Designing a nanobody against a putative pre-16S rRNA nuclease

A lone tryptophan marks the site, on a helix near strands and loops that mix hydrophobic and charged side chains. The target is the putative pre-16S rRNA nuclease of Candidatus Kinetoplastibacterium, and the binder is a nanobody. Every structure and binding effect here is a model's plausible guess, not a measurement.

Target sequence: MHVMIEEVILSFDFGIKKIGVALGNTLTFESRPLEIIRSEKNSVRFDRIDFLLREWGVDHVIIGLPLNKDGSDQEMTSRCRRFANQIKGRFNVKVDFIDERYSSIEAQALLSKNDILEDAVAAAVILKDYLINIKNDLYSR

Starting nanobody: EVQLVESGGGLVQAGESLRLSCAASGSIADSLLVGWYRQPPGKQREGVAAITSFGIEEYAESVKGRFAISKANAKNTVYLQMNSLRPEDTAVYYCKVMGLKGAYWGQGTQVTVSS

Predicted starting complex, target first:
């Protein structure tokens, strides 16, 4: 008998001017919009990310990976990869990507036309899609 | 299904204040996000203020420092305090509650700010 270890997961919708942030876990499989980090300065961004990782006891970081429809990289794709590498190097936390092209119907139910917090909602959609995949894999056995 | 009813709109002079209320027919304690939107005459609906389930508030740049959003879970009510009103704040104001299964919108309340 195997015991699933609960993980606390922080997700990012990376952008040059704004980073959407959401929080979730593998106990409830719920994803919630948390905040938007509004700074282009790396020092401000990573200080805030450091606080969030510690405040919530984050075990795993998920980052949305923007790709063209054919799977090729966009300009933003390389920036997202650098952002992920900076998180790995600074905080020694597990980091994975979610392909933004193919969100599930259940994850898309979180979609909102909320211009004020749209990046945080986008991060919540990214995380919900990841959590749905984990939940399905866990219970398929 | 949650129904939302806005109130508190009206005609005011520039520089005055209004407090909008949004009464929900059911619990909003477990909402993911609550917020206020507005539709100015002849323009698209735009976001004004929102608050996450963690209590983090975000505001449109044009209203920062003048407007304050709050949520009273015990009363199932969302508020928007609007101070130092300007003619460009004239719009129909809508509240929105985002739950796990989607978003609910109110019918709107008119705010008109004369110079």
């Amino acid at each position: 008998m195997h015991v699933m270890i609960e993980e606390v997961i922080l997700s990012f919708d990376f952008g040059i001017k704004k980073i959407g942030v959401a929080l979730g876990n593998t106990l409830t499989f719920e994803s919630r919009p948390l905040e938007i980090i509004r700074s282009e300065k790396n020092s401000v961004r990573f200080d805030r990310i450091d606080f969030l990782l510690r405040e919530w006891g984050v075990d795993h970081v998920i980052i949305g990976l923007p790709l063209n429809k054919d799977g090729s990289d966009q300009e933003m794709t390389s920036r997202c990869r650098r952002f992920a590498n900076q998180i790995k190097g600074r905080f020694n936390v597990k980091v994975d990507f979610i392909d933004e092209r193919y969100s599930s119907i259940e994850a898309q139910a979180l979609l909102s036309k909320n211009d004020i917090l749209e990046d945080a909602v986008a991060a919540a959609v990214i995380l919900k899609d990841y959590l749905i995949n984990i939940k399905n894999d866990l219970y398929s056995r | 299904e949650v129904q939302l009813v806005e109130s508190g709109g009206g005609l005011v002079q520039a520089g005055e204040s209004l407090r909008l209320s949004c009464a929900a027919s059911g619990s909003i304690a477990d909402s993911l996000l609550v917020g206020w939107y507005r539709q100015p005459p002849g323009k698209q609906r735009e976001g004004v203020a929102a608050i996450t389930s963690f209590g983090i508030e975000e505001y449109a740049e044009s209203v920062k420092g003048r407007f304050a959003i709050s949520k009273a879970n015990a009363k199932n009510t969302v508020y928007l305090q609007m101070n130092s009103l300007r003619p460009e704040d004239t719009a129909v104001y809508y509240c929105k509650v985002m739950g796990l299964k989607g978003a609910y919108w109110g019918q709107g309340t008119q705010v008109t700010v004369s110079s």

Numbering runs sequentially along each chain, without an antibody scheme. Substitutions are always in the binder, and each variant is built on and compared with the baseline, the best design so far.

What do I56R and Y59L in CDR2 do together with K96Y in CDR3? Predicted binding is much weaker. In the baseline, binder I56 rests against target E35, binder Y59 grazes target I116, and binder K96 hydrogen-bonds to target S112. The model cannot place the variant reliably, and no one substitution can be blamed.

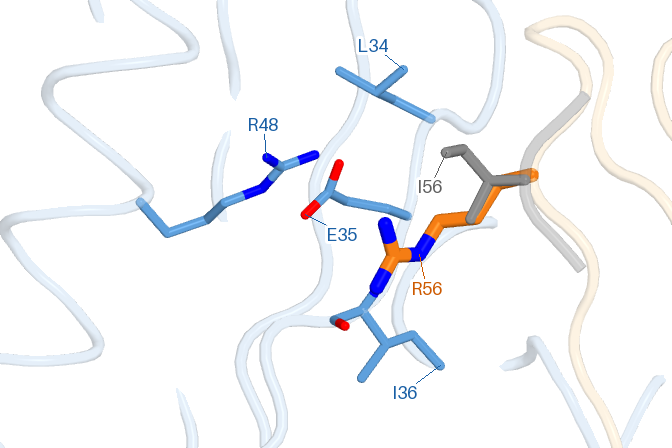
I56R laid onto the baseline pose near target E35 and R48, with the old side chain gray, the new one orange and target residues blue. Here and below, any dashes link polar atoms that lie close in one sampled model; the text counts only contacts that most of the models share.

How does E57P in CDR2 fare? Predicted binding is improved, and E57P joins the baseline. Neither residue keeps a lasting contact with the target, but neighboring binder E58 now reaches target I36. Proline restricts the backbone, so it may hold CDR2 in a useful shape.

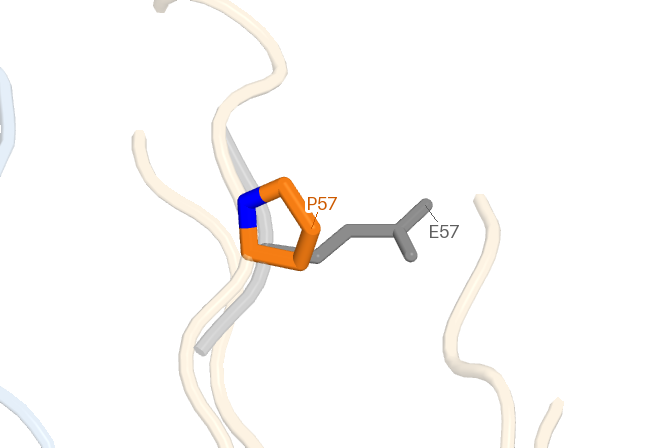
E57P, with no target residue near enough to draw.

What about S53I, also in CDR2? The variant is far less likely to bind, by the model. The serine only brushes target R32, and the isoleucine variant has no dependable pose. So faint a contact does not explain the loss.

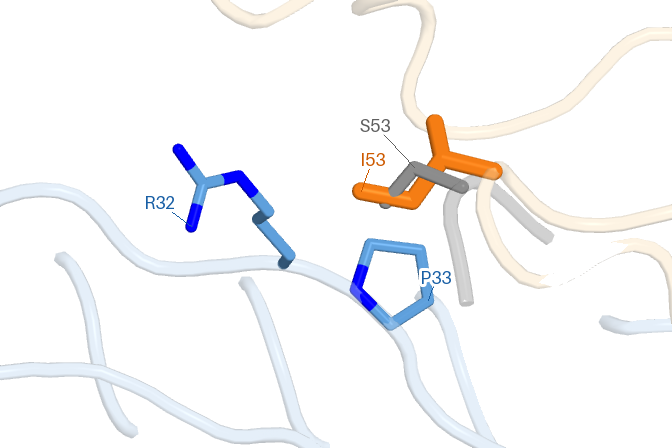
S53I beside target R32 and P33.

What comes of reversing a CDR2 charge with E58R? It is predicted to weaken binding greatly. The glutamate forms a salt bridge with target R38 and lies against target I36 and L117. The variant's placement is uncertain, but repulsion between the two arginines is a likely cause.

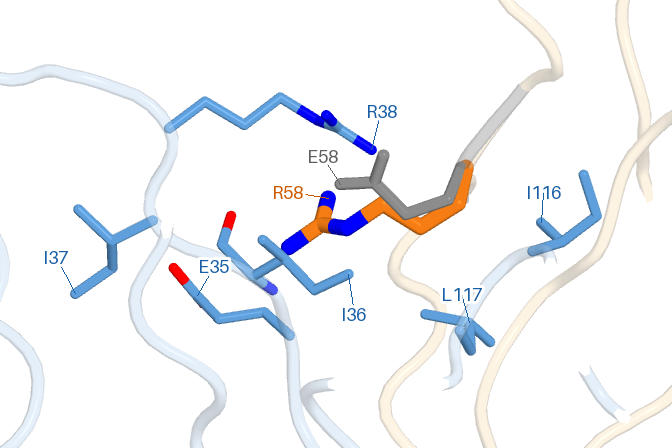
E58R overlaid on the baseline pose, near target I36, R38 and L117.

How does the model respond to S31L in CDR1? Predicted binding is reduced. The serine's backbone hydrogen-bonds to target R32, whereas the leucine hardly meets that residue. The larger side chain may shift the loop, and a new contact between binder L33 and target P33 apparently does not compensate.

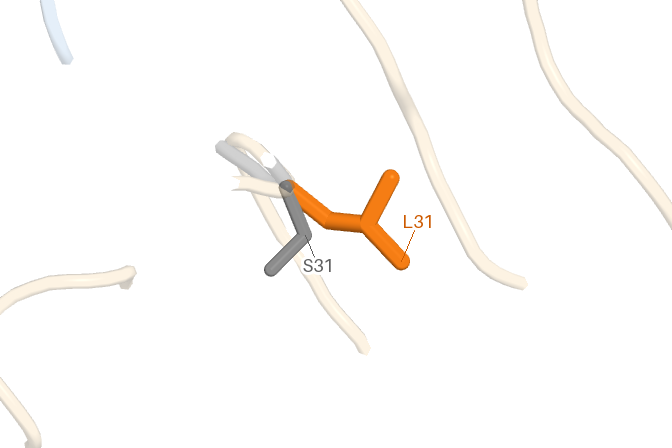
S31L, with no target residue within drawing distance.

What happens when L32G removes a CDR1 side chain? Predicted binding is sharply reduced. The leucine leans on target R32, and with glycine no convincing complex emerges. Lost packing and a more flexible loop could both contribute.

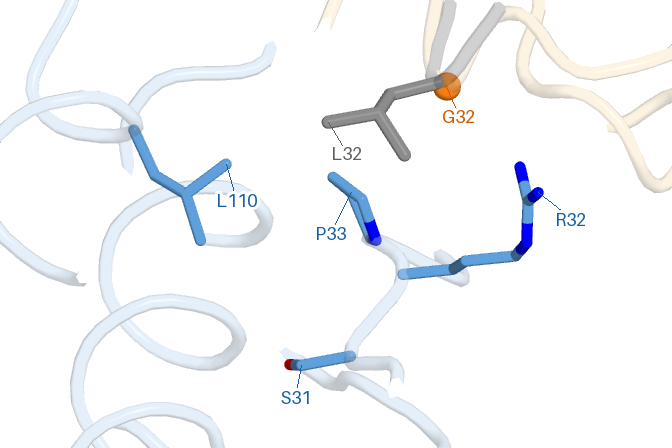
L32G set on the baseline pose, with target S31, R32, P33 and L110.

What does lengthening a CDR1 acid with D30E do? Predicted binding is essentially unchanged, so the baseline keeps aspartate. The aspartate only skims target R32, while glutamate makes a salt bridge and a backbone hydrogen bond with it. The cost of shedding water and ordering a longer side chain may cancel the gain.

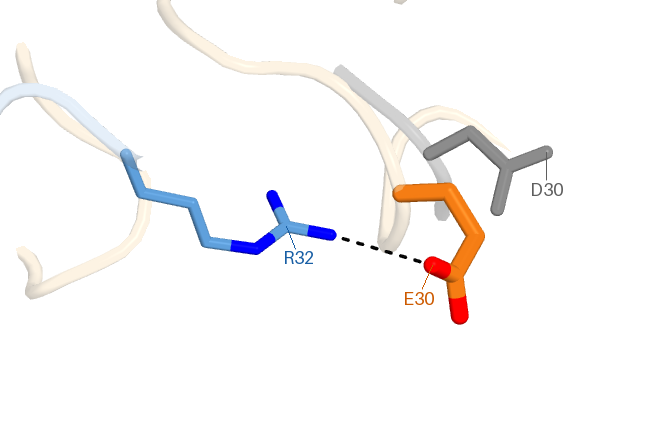
D30E next to target R32.

How does L33E in CDR1 combine with T52Y and F54L in CDR2? Together they are predicted to weaken binding severely. In the baseline, binder L33 and T52 both touch target L117, and the threonine also hydrogen-bonds to the backbone of target L34. Binder F54 nestles among target L23, R32, P33, L34 and W56. The variant cannot be positioned with confidence, perhaps because a new charge and altered shapes disrupt this largely hydrophobic fit.

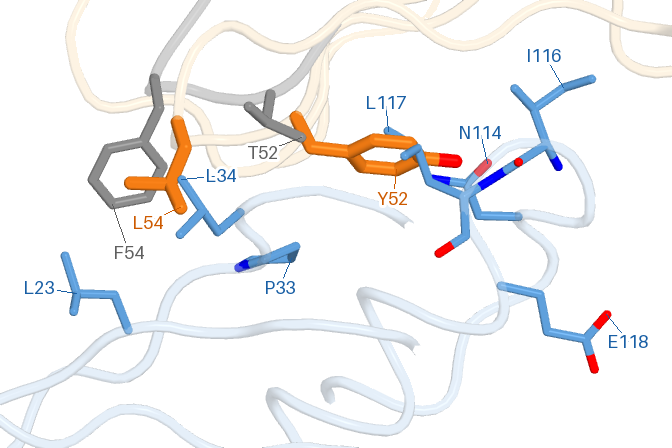
F54L and T52Y laid onto the baseline pose, among target L23, P33, L34 and L117.

What does shortening a CDR2 acid with E58D do? Predicted binding is stronger, and E58D is carried forward with E57P. Aspartate keeps the salt bridge to target R38 and the contact with target L117, while trading target I36 for I116. Binder M98 also picks up target V121. The shorter acid may let the surfaces settle closer with the charge pair intact.

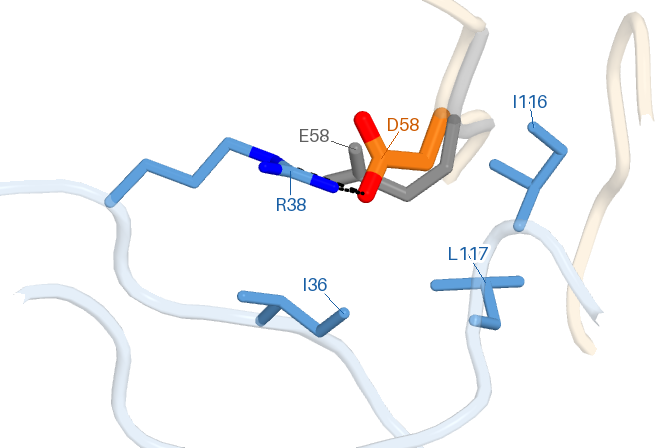
E58D with target I36, R38, I116 and L117.

What follows from I56M in CDR2 with M98R and G99N in CDR3? The model finds binding much less likely. Binder M56 adds target L34 to the contact with E35, but binder R98 gives up the methionine's packing on target L110 and scarcely reaches V121. Binder position 99 has no stable contact either way. Binder S31 and L32 also lose hold of target R32, suggesting a disturbance that spreads to CDR1.

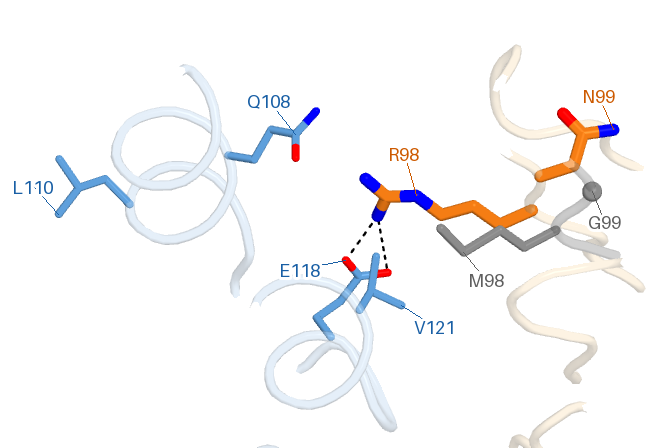
M98R and G99N near target L110, E118 and V121.

How do A50I, D58V and Y59A, all in CDR2, fare? Predicted binding is greatly reduced, with no trustworthy pose. Binder A50 and D58 ordinarily sit against target I116 and L117, and binder Y59 brushes the former. Valine cannot keep the salt bridge to target R38, and isoleucine may crowd the alanine's space, but the effects cannot be separated.

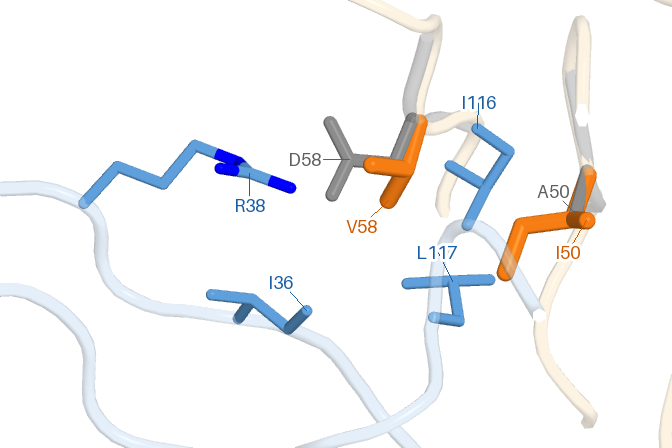
D58V and A50I overlaid on the baseline pose, by target R38, I116 and L117.

What about L32V in CDR1 with F54Y and D58N in CDR2? Predicted binding is far weaker, and the model settles on no clear arrangement. Valine shortens the side chain facing target R32, tyrosine adds a hydroxyl to the ring near target L23 and W56, and asparagine removes the charge opposite target R38. Any of these modest changes could be responsible.

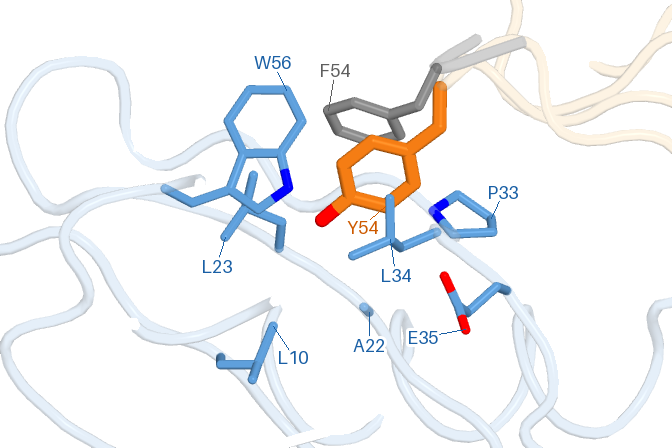
F54Y set on the baseline pose, among target L23, P33, L34 and W56.

What is the effect of D58W alone? It is predicted to weaken binding substantially, leaving the pose in doubt. The aspartate touches hydrophobic target I116 and L117, but also pairs with target R38. Tryptophan cannot supply that charge and may be too bulky for the spot.

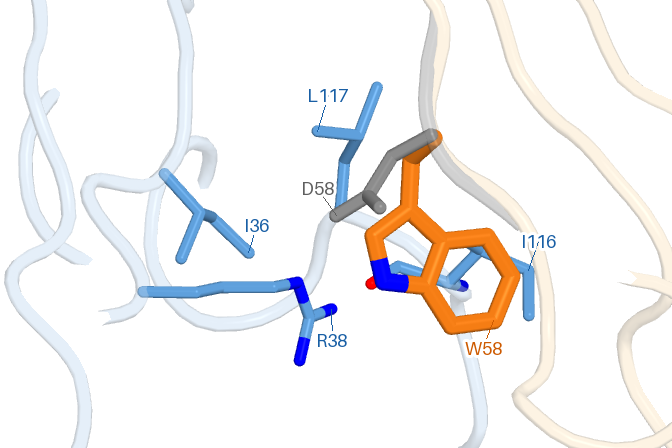
D58W laid onto the baseline pose, with target R38, I116 and L117.

How does T52L in CDR2 turn out? The variant is much less likely to bind, by the model. Leucine keeps target P33 and reaches A120, but loses target L117 and L34, including the backbone hydrogen bond. The binder seems to slide: its L32 and L33 meet target V121 and its Y37 bonds to target E118, while its L32, A50 and F54 leave target R32, L117 and L23, respectively. Threonine's small size and hydroxyl probably help align CDR2 with the target strand.

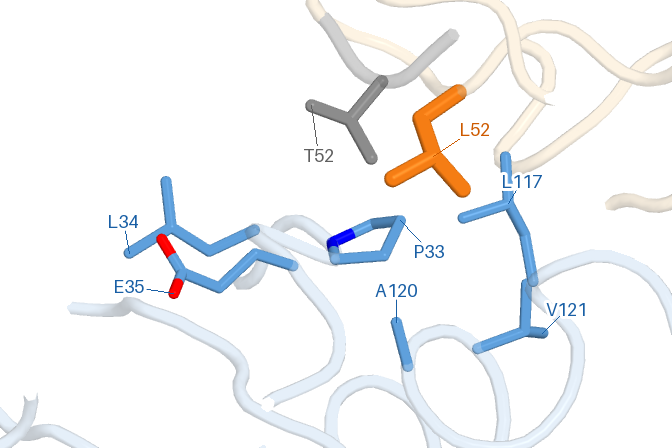
T52L near target P33, L34, L117 and A120.

What do F54E, I56M and D58R do to CDR2? Predicted binding falls steeply, and no reliable complex forms in the model. An acid replaces the ring beside target W56, methionine replaces the isoleucine on target E35, and a positive charge replaces the partner of target R38. Given E58R, the arginine may be enough to explain the drop, though losing the ring could matter too.

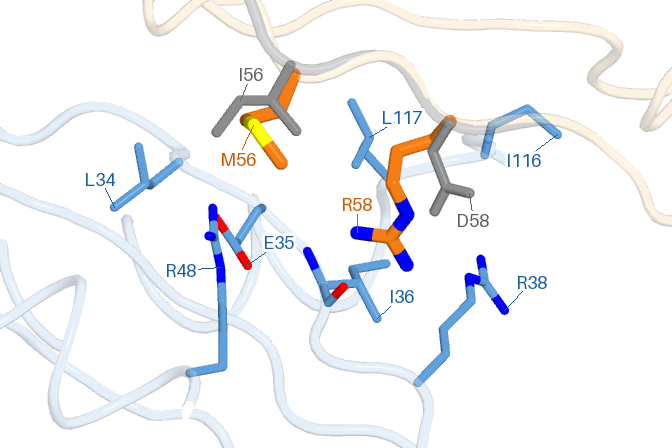
D58R and I56M overlaid on the baseline pose, near target L34, E35 and R38.

What does M98R in CDR3 do by itself? Predicted binding is much weaker. Methionine lies against target L110 and V121. Arginine still touches target L110, hydrogen-bonds to the backbones of target L110 and L111, and forms a salt bridge with target D115, but it leaves V121. The polar bonds presumably fail to repay the lost hydrophobic contact and the cost of drawing a charge out of water.

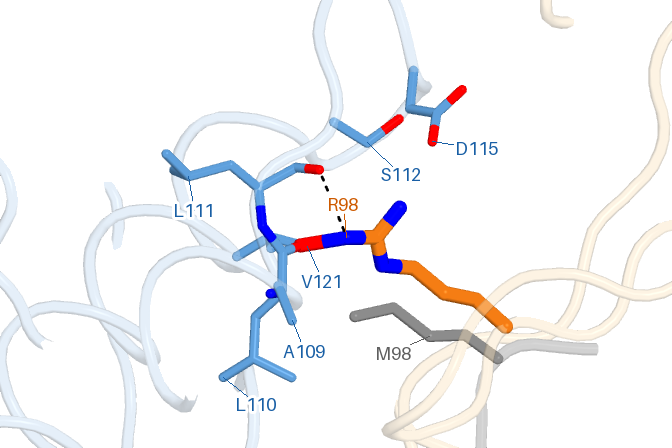
M98R with target L110, L111, D115 and V121.

How do L32W and L33I in CDR1 combine with I56M in CDR2? They are predicted to strengthen binding, and all three are kept. Where binder L32 met only target R32, the tryptophan spreads across target S31, R32, P33, L110, V121, A124 and V125, and hydrogen-bonds to the backbone of target S31. Binder I33 keeps target L117 and adds P33 and V121, while binder M56 adds target L34 to E35. Elsewhere, binder D30 forms a salt bridge with target R32, and binder L100 reaches target K128. Fuller hydrophobic packing between the target's strand and helices is a plausible reason, though no substitution can be credited alone.

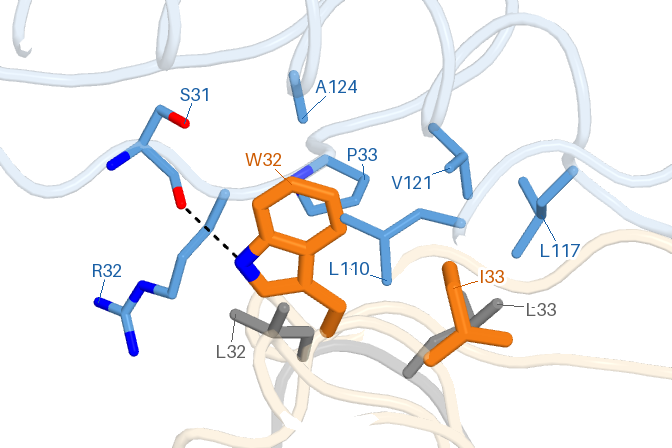
L32W and L33I among target S31, R32, P33, L110, L117 and V121.

That variant is the best design overall. It carries L32W, L33I, I56M, E57P and E58D, its predicted binding is far stronger than the starting nanobody's, and the model is confident in its interface.

Final nanobody: EVQLVESGGGLVQAGESLRLSCAASGSIADSWIVGWYRQPPGKQREGVAAITSFGMPDYAESVKGRFAISKANAKNTVYLQMNSLRPEDTAVYYCKVMGLKGAYWGQGTQVTVSS

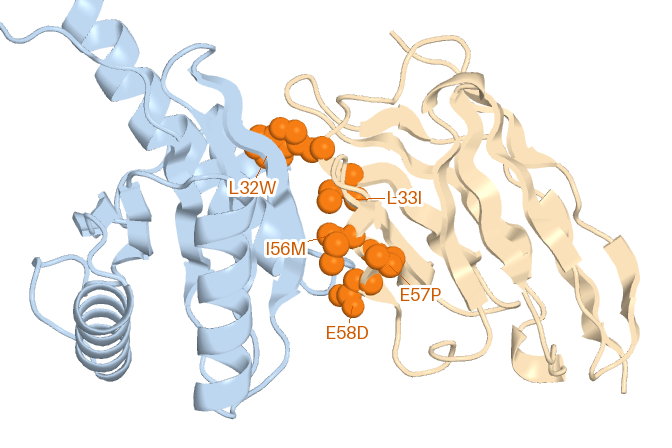
The whole final complex, with the target pale blue, the binder pale orange and side chains that differ from the start as orange spheres.

What does this target want from a binder? In CDR2, the predictions favor threonine at 52 against the backbone of target L34 and an acid at 58, preferably aspartate, opposite target R38. Proline at 57 appears to help indirectly. Phenylalanine at 54 beside target W56, alanine at 50 against target I116 and L117, and methionine at 56 complete this face, though these positions are varied only in combinations.

Around target P33, L110 and V121, the predictions favor hydrophobic side chains: tryptophan at binder 32 together with isoleucine at 33, and methionine at 98. They disfavor arginine or tryptophan at binder 58, arginine at 98, leucine at 31 or 52, isoleucine at 53 and glycine at 32. An added salt bridge does not by itself ensure stronger predicted binding.